# A nanobody against a PepSY domain: the strand edge and its side chains

The surface this nanobody covers is mainly an exposed strand and the loop that follows it, on a PepSY domain-containing protein from Halalkalibacter. All structures and outcomes here come from computational prediction, so real binding may differ.

Target: MSIGIWLQNKKGPQNITPETALKKVKKAMQPTHHISGSWIHMVPETVTRQSIDYHVYRGGISTATDTGTVQYEFLVATNSGTIIELKPL

Starting nanobody: EVQLVESGGGLVQTGDSLRLSCAASGSIFNFVFVAWFRQAPGKQRELVARVFSGGSTEYADFAKVRFTISRDTAKQTVYLQMSSLRPEDTAVYYCAVAWNDFLYWGQGTQVTVSS

Modelled complex:
């Protein structure tokens, strides 16, 4: 039971939660990266890519490598968790 | 940018106590809450305890008697004191911070309780 997580999520029924969105990004990266931290901005935003508007959550993943830390920033669609963008900072 | 570092995990025996620490780099003085979550193999992540900026606390039912969350504002550190540990407490324990409209997670620290 995740009462605290559910109570923190103020998104409408058409959006996945920010926590679920972050979990999907981590799952996509974990096979090839050592994740050392993460964040997500819980307020959705609209971005335009290739003339298409997306409703997204913005967040970040910190990864550990042999030479230090690499930080990534992502955009994921709020309706599905599809990764729209994932780039190193 | 905020980075969270959990520590204090390890291998312990049933009945032992353990104190977990969550230290933040960067400024989190106006956080909404700091929380501990745990995830056992094959199970969903679940809230253990959280403390709000005003000092009020919330505990999962399994944690109400045996665990205590506390904070040291001078050190930007939040603790989870775990007592009377049982094998079912075995999990990766994660620190999370809600600050502004952002949710930050650390890497997690493993706690293993042997029978």
């Amino acid at each position: 039971m995740s009462i605290g997580i559910w109570l923190q999520n103020k998104k409408g029924p058409q959006n996945i939660t920010p926590e679920t969105a972050l979990k999907k990004v981590k799952k996509a990266m974990q096979p090839t990266h050592h994740i050392s931290g993460s964040w997500i901005h819980m307020v959705p935003e609209t971005v335009t890519r290739q003339s298409i508007d997306y409703h997204v959550y913005r967040g970040g993943i910190s990864t550990a490598t042999d030479t230090g830390t690499v930080q990534y920033e992502f955009l994921v669609a709020t309706n599905s968790g599809t990764i729209i963008e994932l780039k190193p900072l | 940018e905020v980075q969270l570092v959990e520590s204090g995990g390890g291998l312990v025996q049933t009945g032992d106590s353990l104190r977990l620490s969550c230290a933040a780099s960067g400024s989190i003085f106006n956080f909404v809450f700091v929380a501990w979550f745990r995830q056992a193999p094959g199970k969903q992540r679940e809230l253990v305890a959280r403390v709000f900026s005003g000092g009020s606390t919330e505990y999962a039912d399994f944690a109400k008697v045996r665990f205590t969350i506390s904070r040291d504002t001078a050190k930007q550190t939040v603790y989870l004191q775990m007592s009377s540990l049982r094998p079912e407490d075995t999990a990766v324990y994660y620190c999370a911070v809600a600050w502004n409209d952002f949710l930050y997670w650390g890497q997690g620290t493993q706690v293993t309780v042997s029978s």

Numbering is sequential along each chain and follows no antibody scheme. Initially, the binder's D101, L103 and W105 form backbone hydrogen bonds with the target's M42, I40 and S38, respectively, much like neighboring strands in a sheet. Each variant is built on, and compared with, the best design so far, called the incumbent. Changes are always in the binder.

## CDR3 along the target strand

A98M with N100D ranks far worse than the start. Neither original CDR3 residue holds a steady target contact, and the variant cannot be docked with confidence. Added bulk and a new negative charge arrive together, so neither can be singled out.

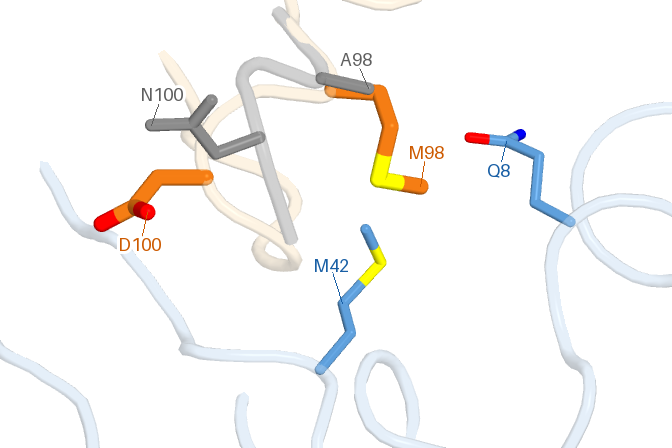
A98M and N100D overlaid on the earlier pose near target Q8 and M42, with old side chains gray, new ones orange and target residues blue. The close-ups each come from a single predicted structure, whose polar contacts are dashed; a bond that most other predictions lack is treated as absent in the text.

With L103V, predicted binding is much weaker. The leucine hydrogen-bonds through its backbone to target I40 and rests against M42, whereas valine yields no reliable complex. Valine has the same backbone groups, so its shorter reach toward M42 is a likelier problem.

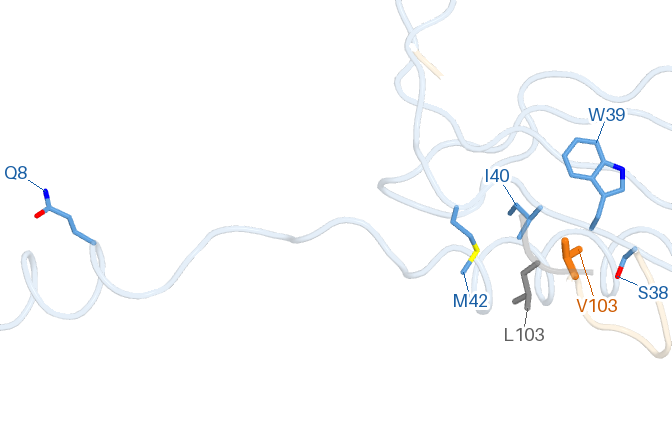
L103V beside target Q8, S38, W39, I40 and M42.

A98F is predicted to be very harmful. The alanine has no lasting contact to lose, yet with phenylalanine the binder's placement becomes uncertain. A rigid ring may fit poorly at the base of CDR3.

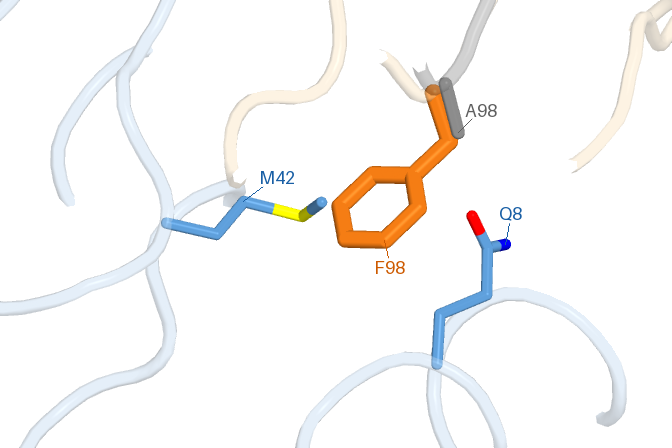
A98F superimposed on the earlier pose, with target Q8 and M42.

## The loops around the target's N-terminal segment

G54S in CDR2 plus W99S in CDR3 ranks better and becomes the incumbent. Neither position steadily touches the target before or after, although binder F33 now leans on target I3. The benefit may be indirect, through loop shape, and cannot be assigned to either change alone.

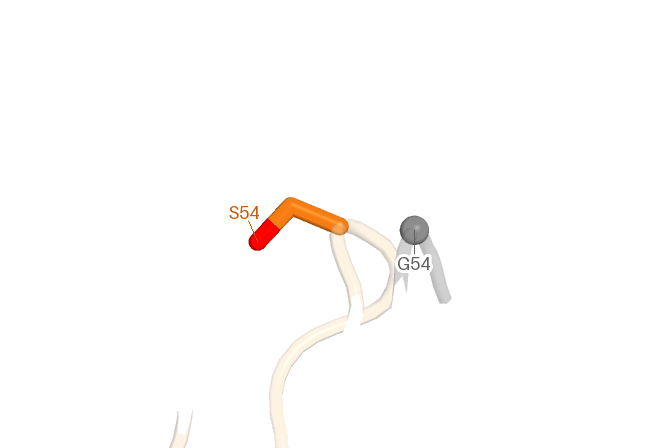
G54S, with no target residue near enough to draw.

R50L weakens predicted binding and is dropped. In CDR2, the arginine only grazes target S2 and I3; leucine settles against I3, and the binder shifts position. Pairing hydrophobic side chains looks sensible, but the shift may cost more than the contact provides.

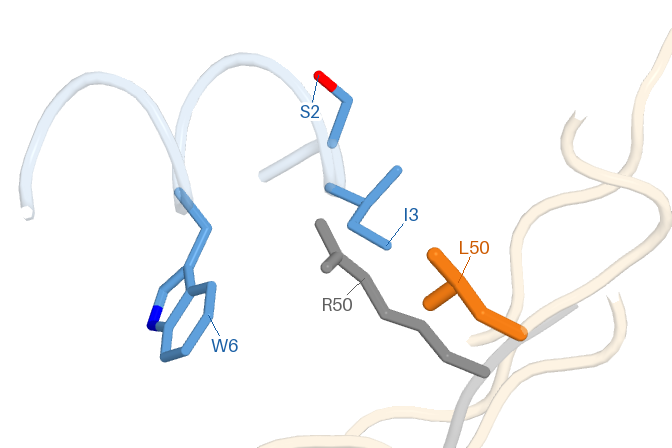
R50L with target S2, I3 and W6.

Combining V32W and F102L is predicted to destabilize the complex severely. In the incumbent, V32 in CDR1 sits against target W6, and F102 in CDR3 lies on target W39 and H41. No trustworthy pose remains. Crowding near W6 and loss of the aromatic ring at 102 are both plausible causes.

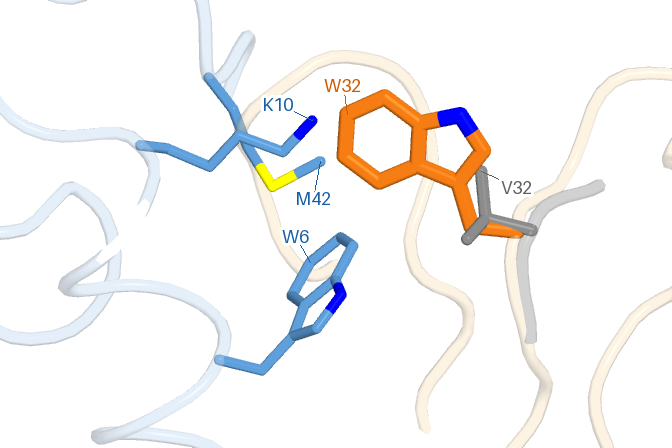
V32W placed on the earlier pose, with target W6, K10 and M42.

## CDR3 side chains and the neighboring loops

L103D ranks far worse. Besides its backbone bond to target I40, the incumbent's leucine touches target I3 and M42, while aspartate leaves the binding mode unresolved. A charge probably suits these greasy neighbors poorly. Together with the valine result, this suggests that the site needs both length and hydrophobicity.

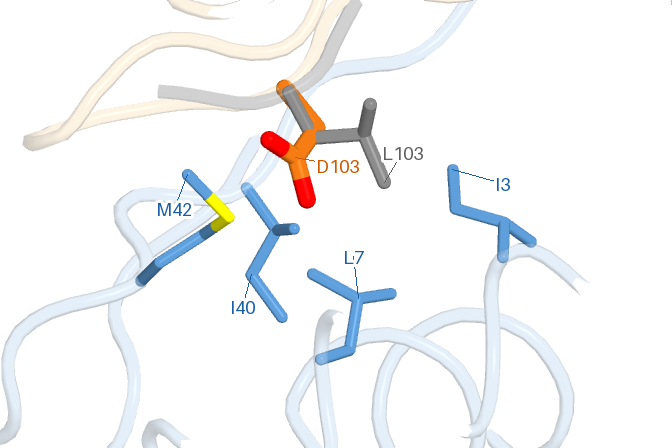
L103D overlaid on the earlier pose among target I3, L7, I40 and M42.

S54G with F102Y is predicted to be harmless but no improvement, so the incumbent stays. Position 54 remains out of steady contact, and tyrosine covers target W39 and H41 as phenylalanine does. Unless the changes offset each other, the extra hydroxyl and the serine at 54 both matter little.

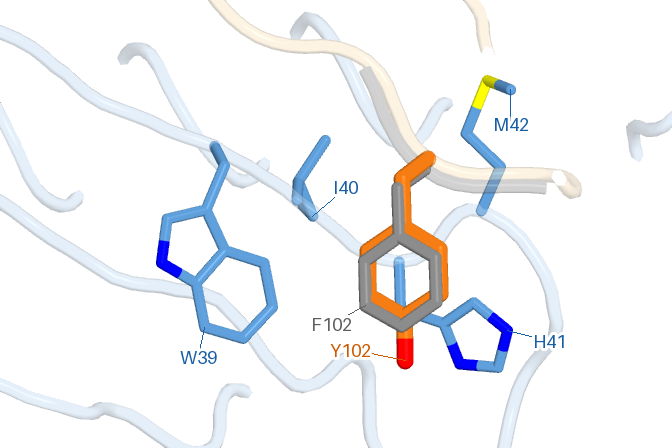
F102Y next to target W39, I40, H41 and M42.

Predicted binding is stronger with F31L, which is carried forward. Neither side chain at this CDR1 position keeps a contact with the target, so the contacts do not explain the gain.

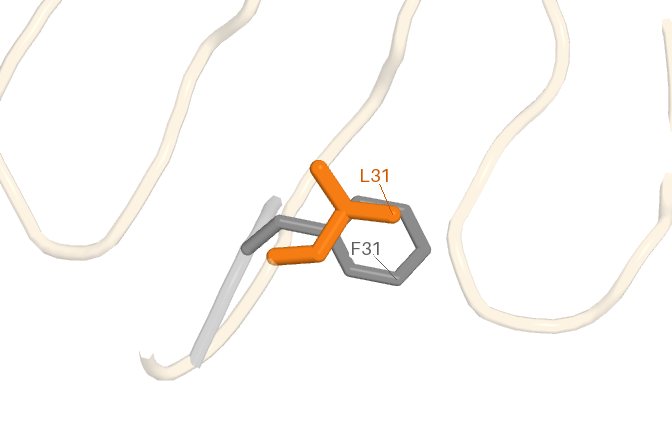
F31L, with no target residue close enough to show.

A98M, now on its own, is predicted to stabilize the complex and joins the incumbent. At this stage the alanine touches target W6; methionine instead meets target M42, which binder L103 also contacts. A flexible hydrophobic chain can plausibly adapt to that space. The earlier loss with A98M involved both N100D and a different background, and either could account for the contrast.

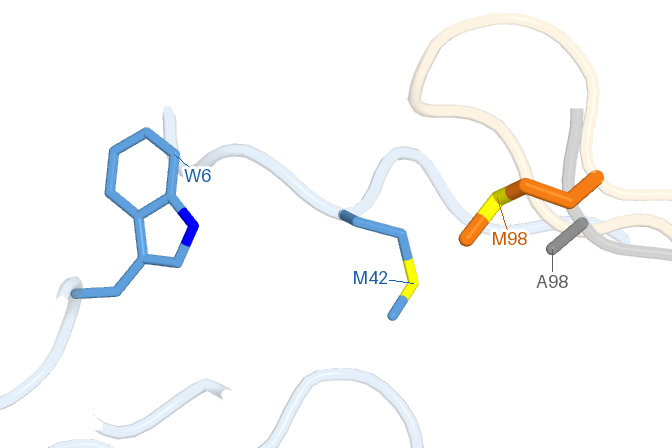
A98M with target W6 and M42.

## CDR3 over target W39 to V43

F102T together with Y104T ranks far worse. Both of the binder's original rings lie against target W39, with F102 also touching H41, and the variant has no dependable pose. Threonine is comfortable in strands but probably too small to replace that aromatic surface. The separate costs are unknown.

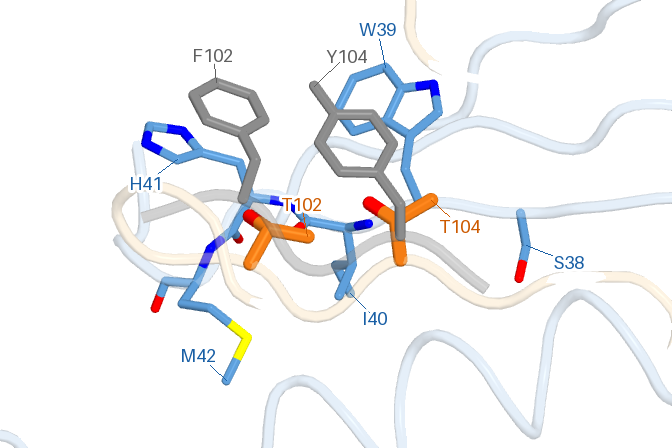
F102T and Y104T laid onto the earlier pose along target S38, W39, I40, H41 and M42.

Reverting position 99 with S99W is predicted to do serious harm. The serine makes no steady target contact, yet restoring tryptophan leaves the docking uncertain. This supports W99S as the useful half of the earlier pair, perhaps through CDR3 conformation. Context may matter too, since the starting design does dock with W99.

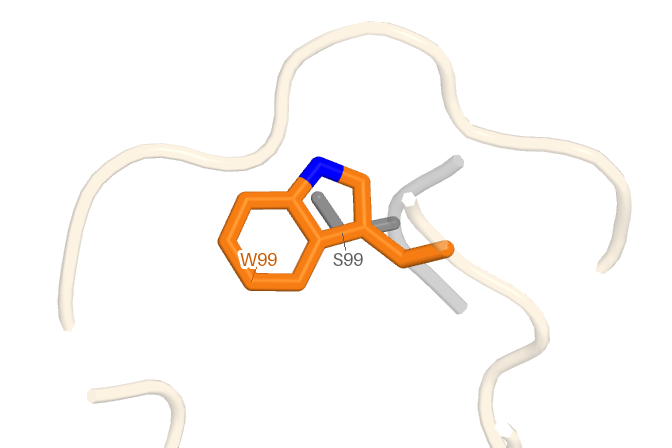
S99W, with no target residue within drawing range.

M98F makes predicted binding much weaker. Phenylalanine still touches target M42, as methionine does, so the contact partner alone does not explain the drop. With the ring faring badly here in both backgrounds, a shape mismatch is a reasonable inference.

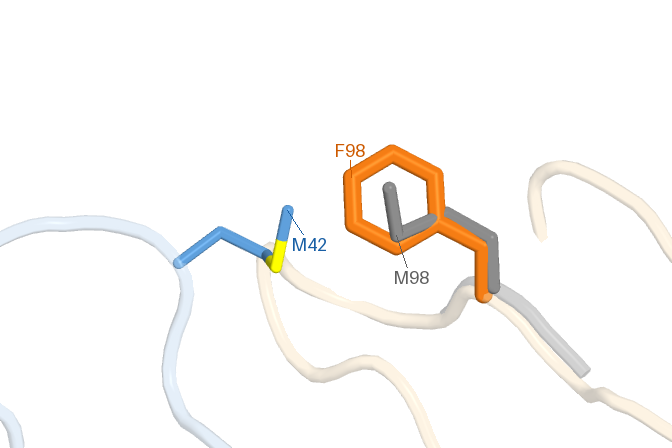
M98F against target M42.

F102W is predicted to be helpful, and this variant takes over as incumbent. Tryptophan keeps the phenylalanine's contacts with target W39 and H41 and extends to I40 and R58. Its broader ring system probably covers the patch more completely, and aromatic faces generally pair well with arginine.

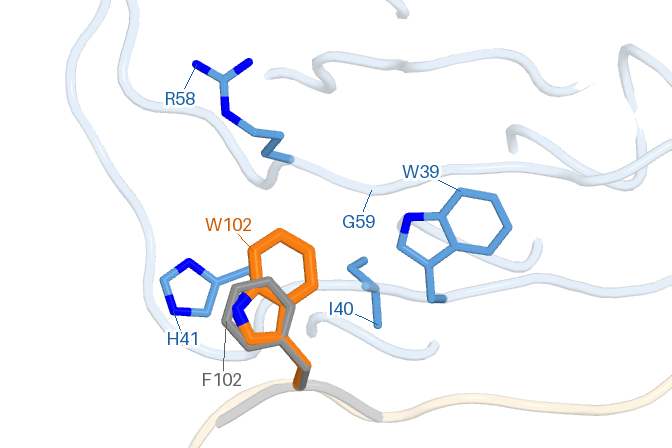
F102W with target W39, I40, H41, R58 and G59.

For D101Y, the ranking is far worse. Tyrosine retains both the aspartate's backbone bond to target M42 and its contact with V43, leaving the loss unexplained by contacts. The small acidic side chain may favor the loop's shape or the overall charge balance.

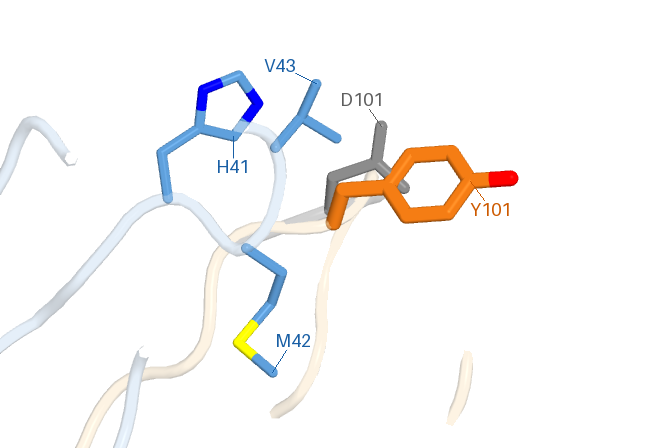
D101Y beside target H41, M42 and V43.

D101F with W102D is predicted to destabilize the complex greatly. The incumbent's D101 meets target M42 and V43, and its W102 spans W39, I40, H41 and R58; the variant finds no convincing placement. Aspartate at 102 might seem a partner for R58, but it gives up the ring, while 101 again loses its acid. Either change could be responsible.

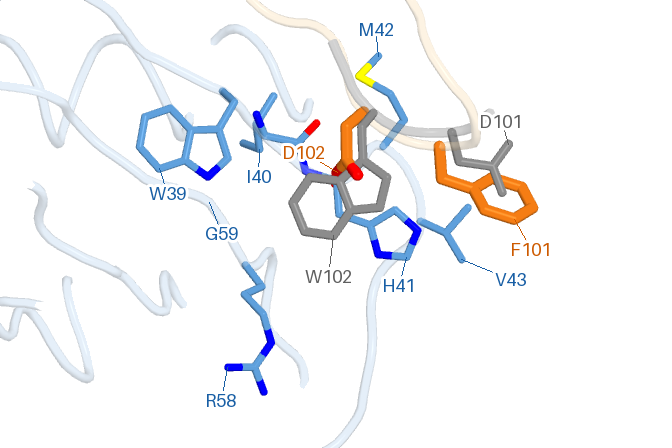
D101F and W102D overlaid on the earlier pose, with target W39, I40, H41, M42, V43, R58 and G59.

## The assembled interface

The best design carries F31L, G54S, A98M, W99S and F102W. It ranks far better than the start, and its interface is predicted with confidence.

Final nanobody: EVQLVESGGGLVQTGDSLRLSCAASGSIFNLVFVAWFRQAPGKQRELVARVFSSGSTEYADFAKVRFTISRDTAKQTVYLQMSSLRPEDTAVYYCAVMSNDWLYWGQGTQVTVSS

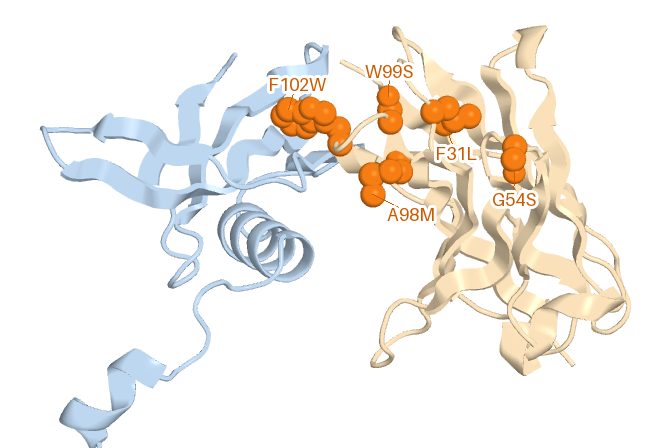
The whole final complex, with the target pale blue, the binder pale orange and side chains that differ from the start as orange spheres.

The predictions favor a binder that pairs its backbone with the target strand: binder D101 with M42, L103 with I40, W105 with S38 and Q107 with S36. The binder's framework also hydrogen-bonds from Q107 to target H34 and from Q3 to target S62. Binder R45 remains near the like-charged target K26, a pairing no variant tests.

Along that strand, the predictions favor a broad aromatic at binder 102, with tryptophan the best of those tried, over target W39, H41 and R58. Y104 also covers W39, though it is never changed alone. Target M42 is best served by leucine at binder 103 and flexible methionine at 98. Aspartate is preferred at 101, and away from direct contact, so are serine at 99 and leucine at 31.

The choices to avoid, by these predictions, are phenylalanine at 98, tryptophan at 99, an aromatic at 101, a shorter or charged residue at 103, and leucine in place of R50. Removing the ring at 102 also looks risky, although every such variant carries a second change.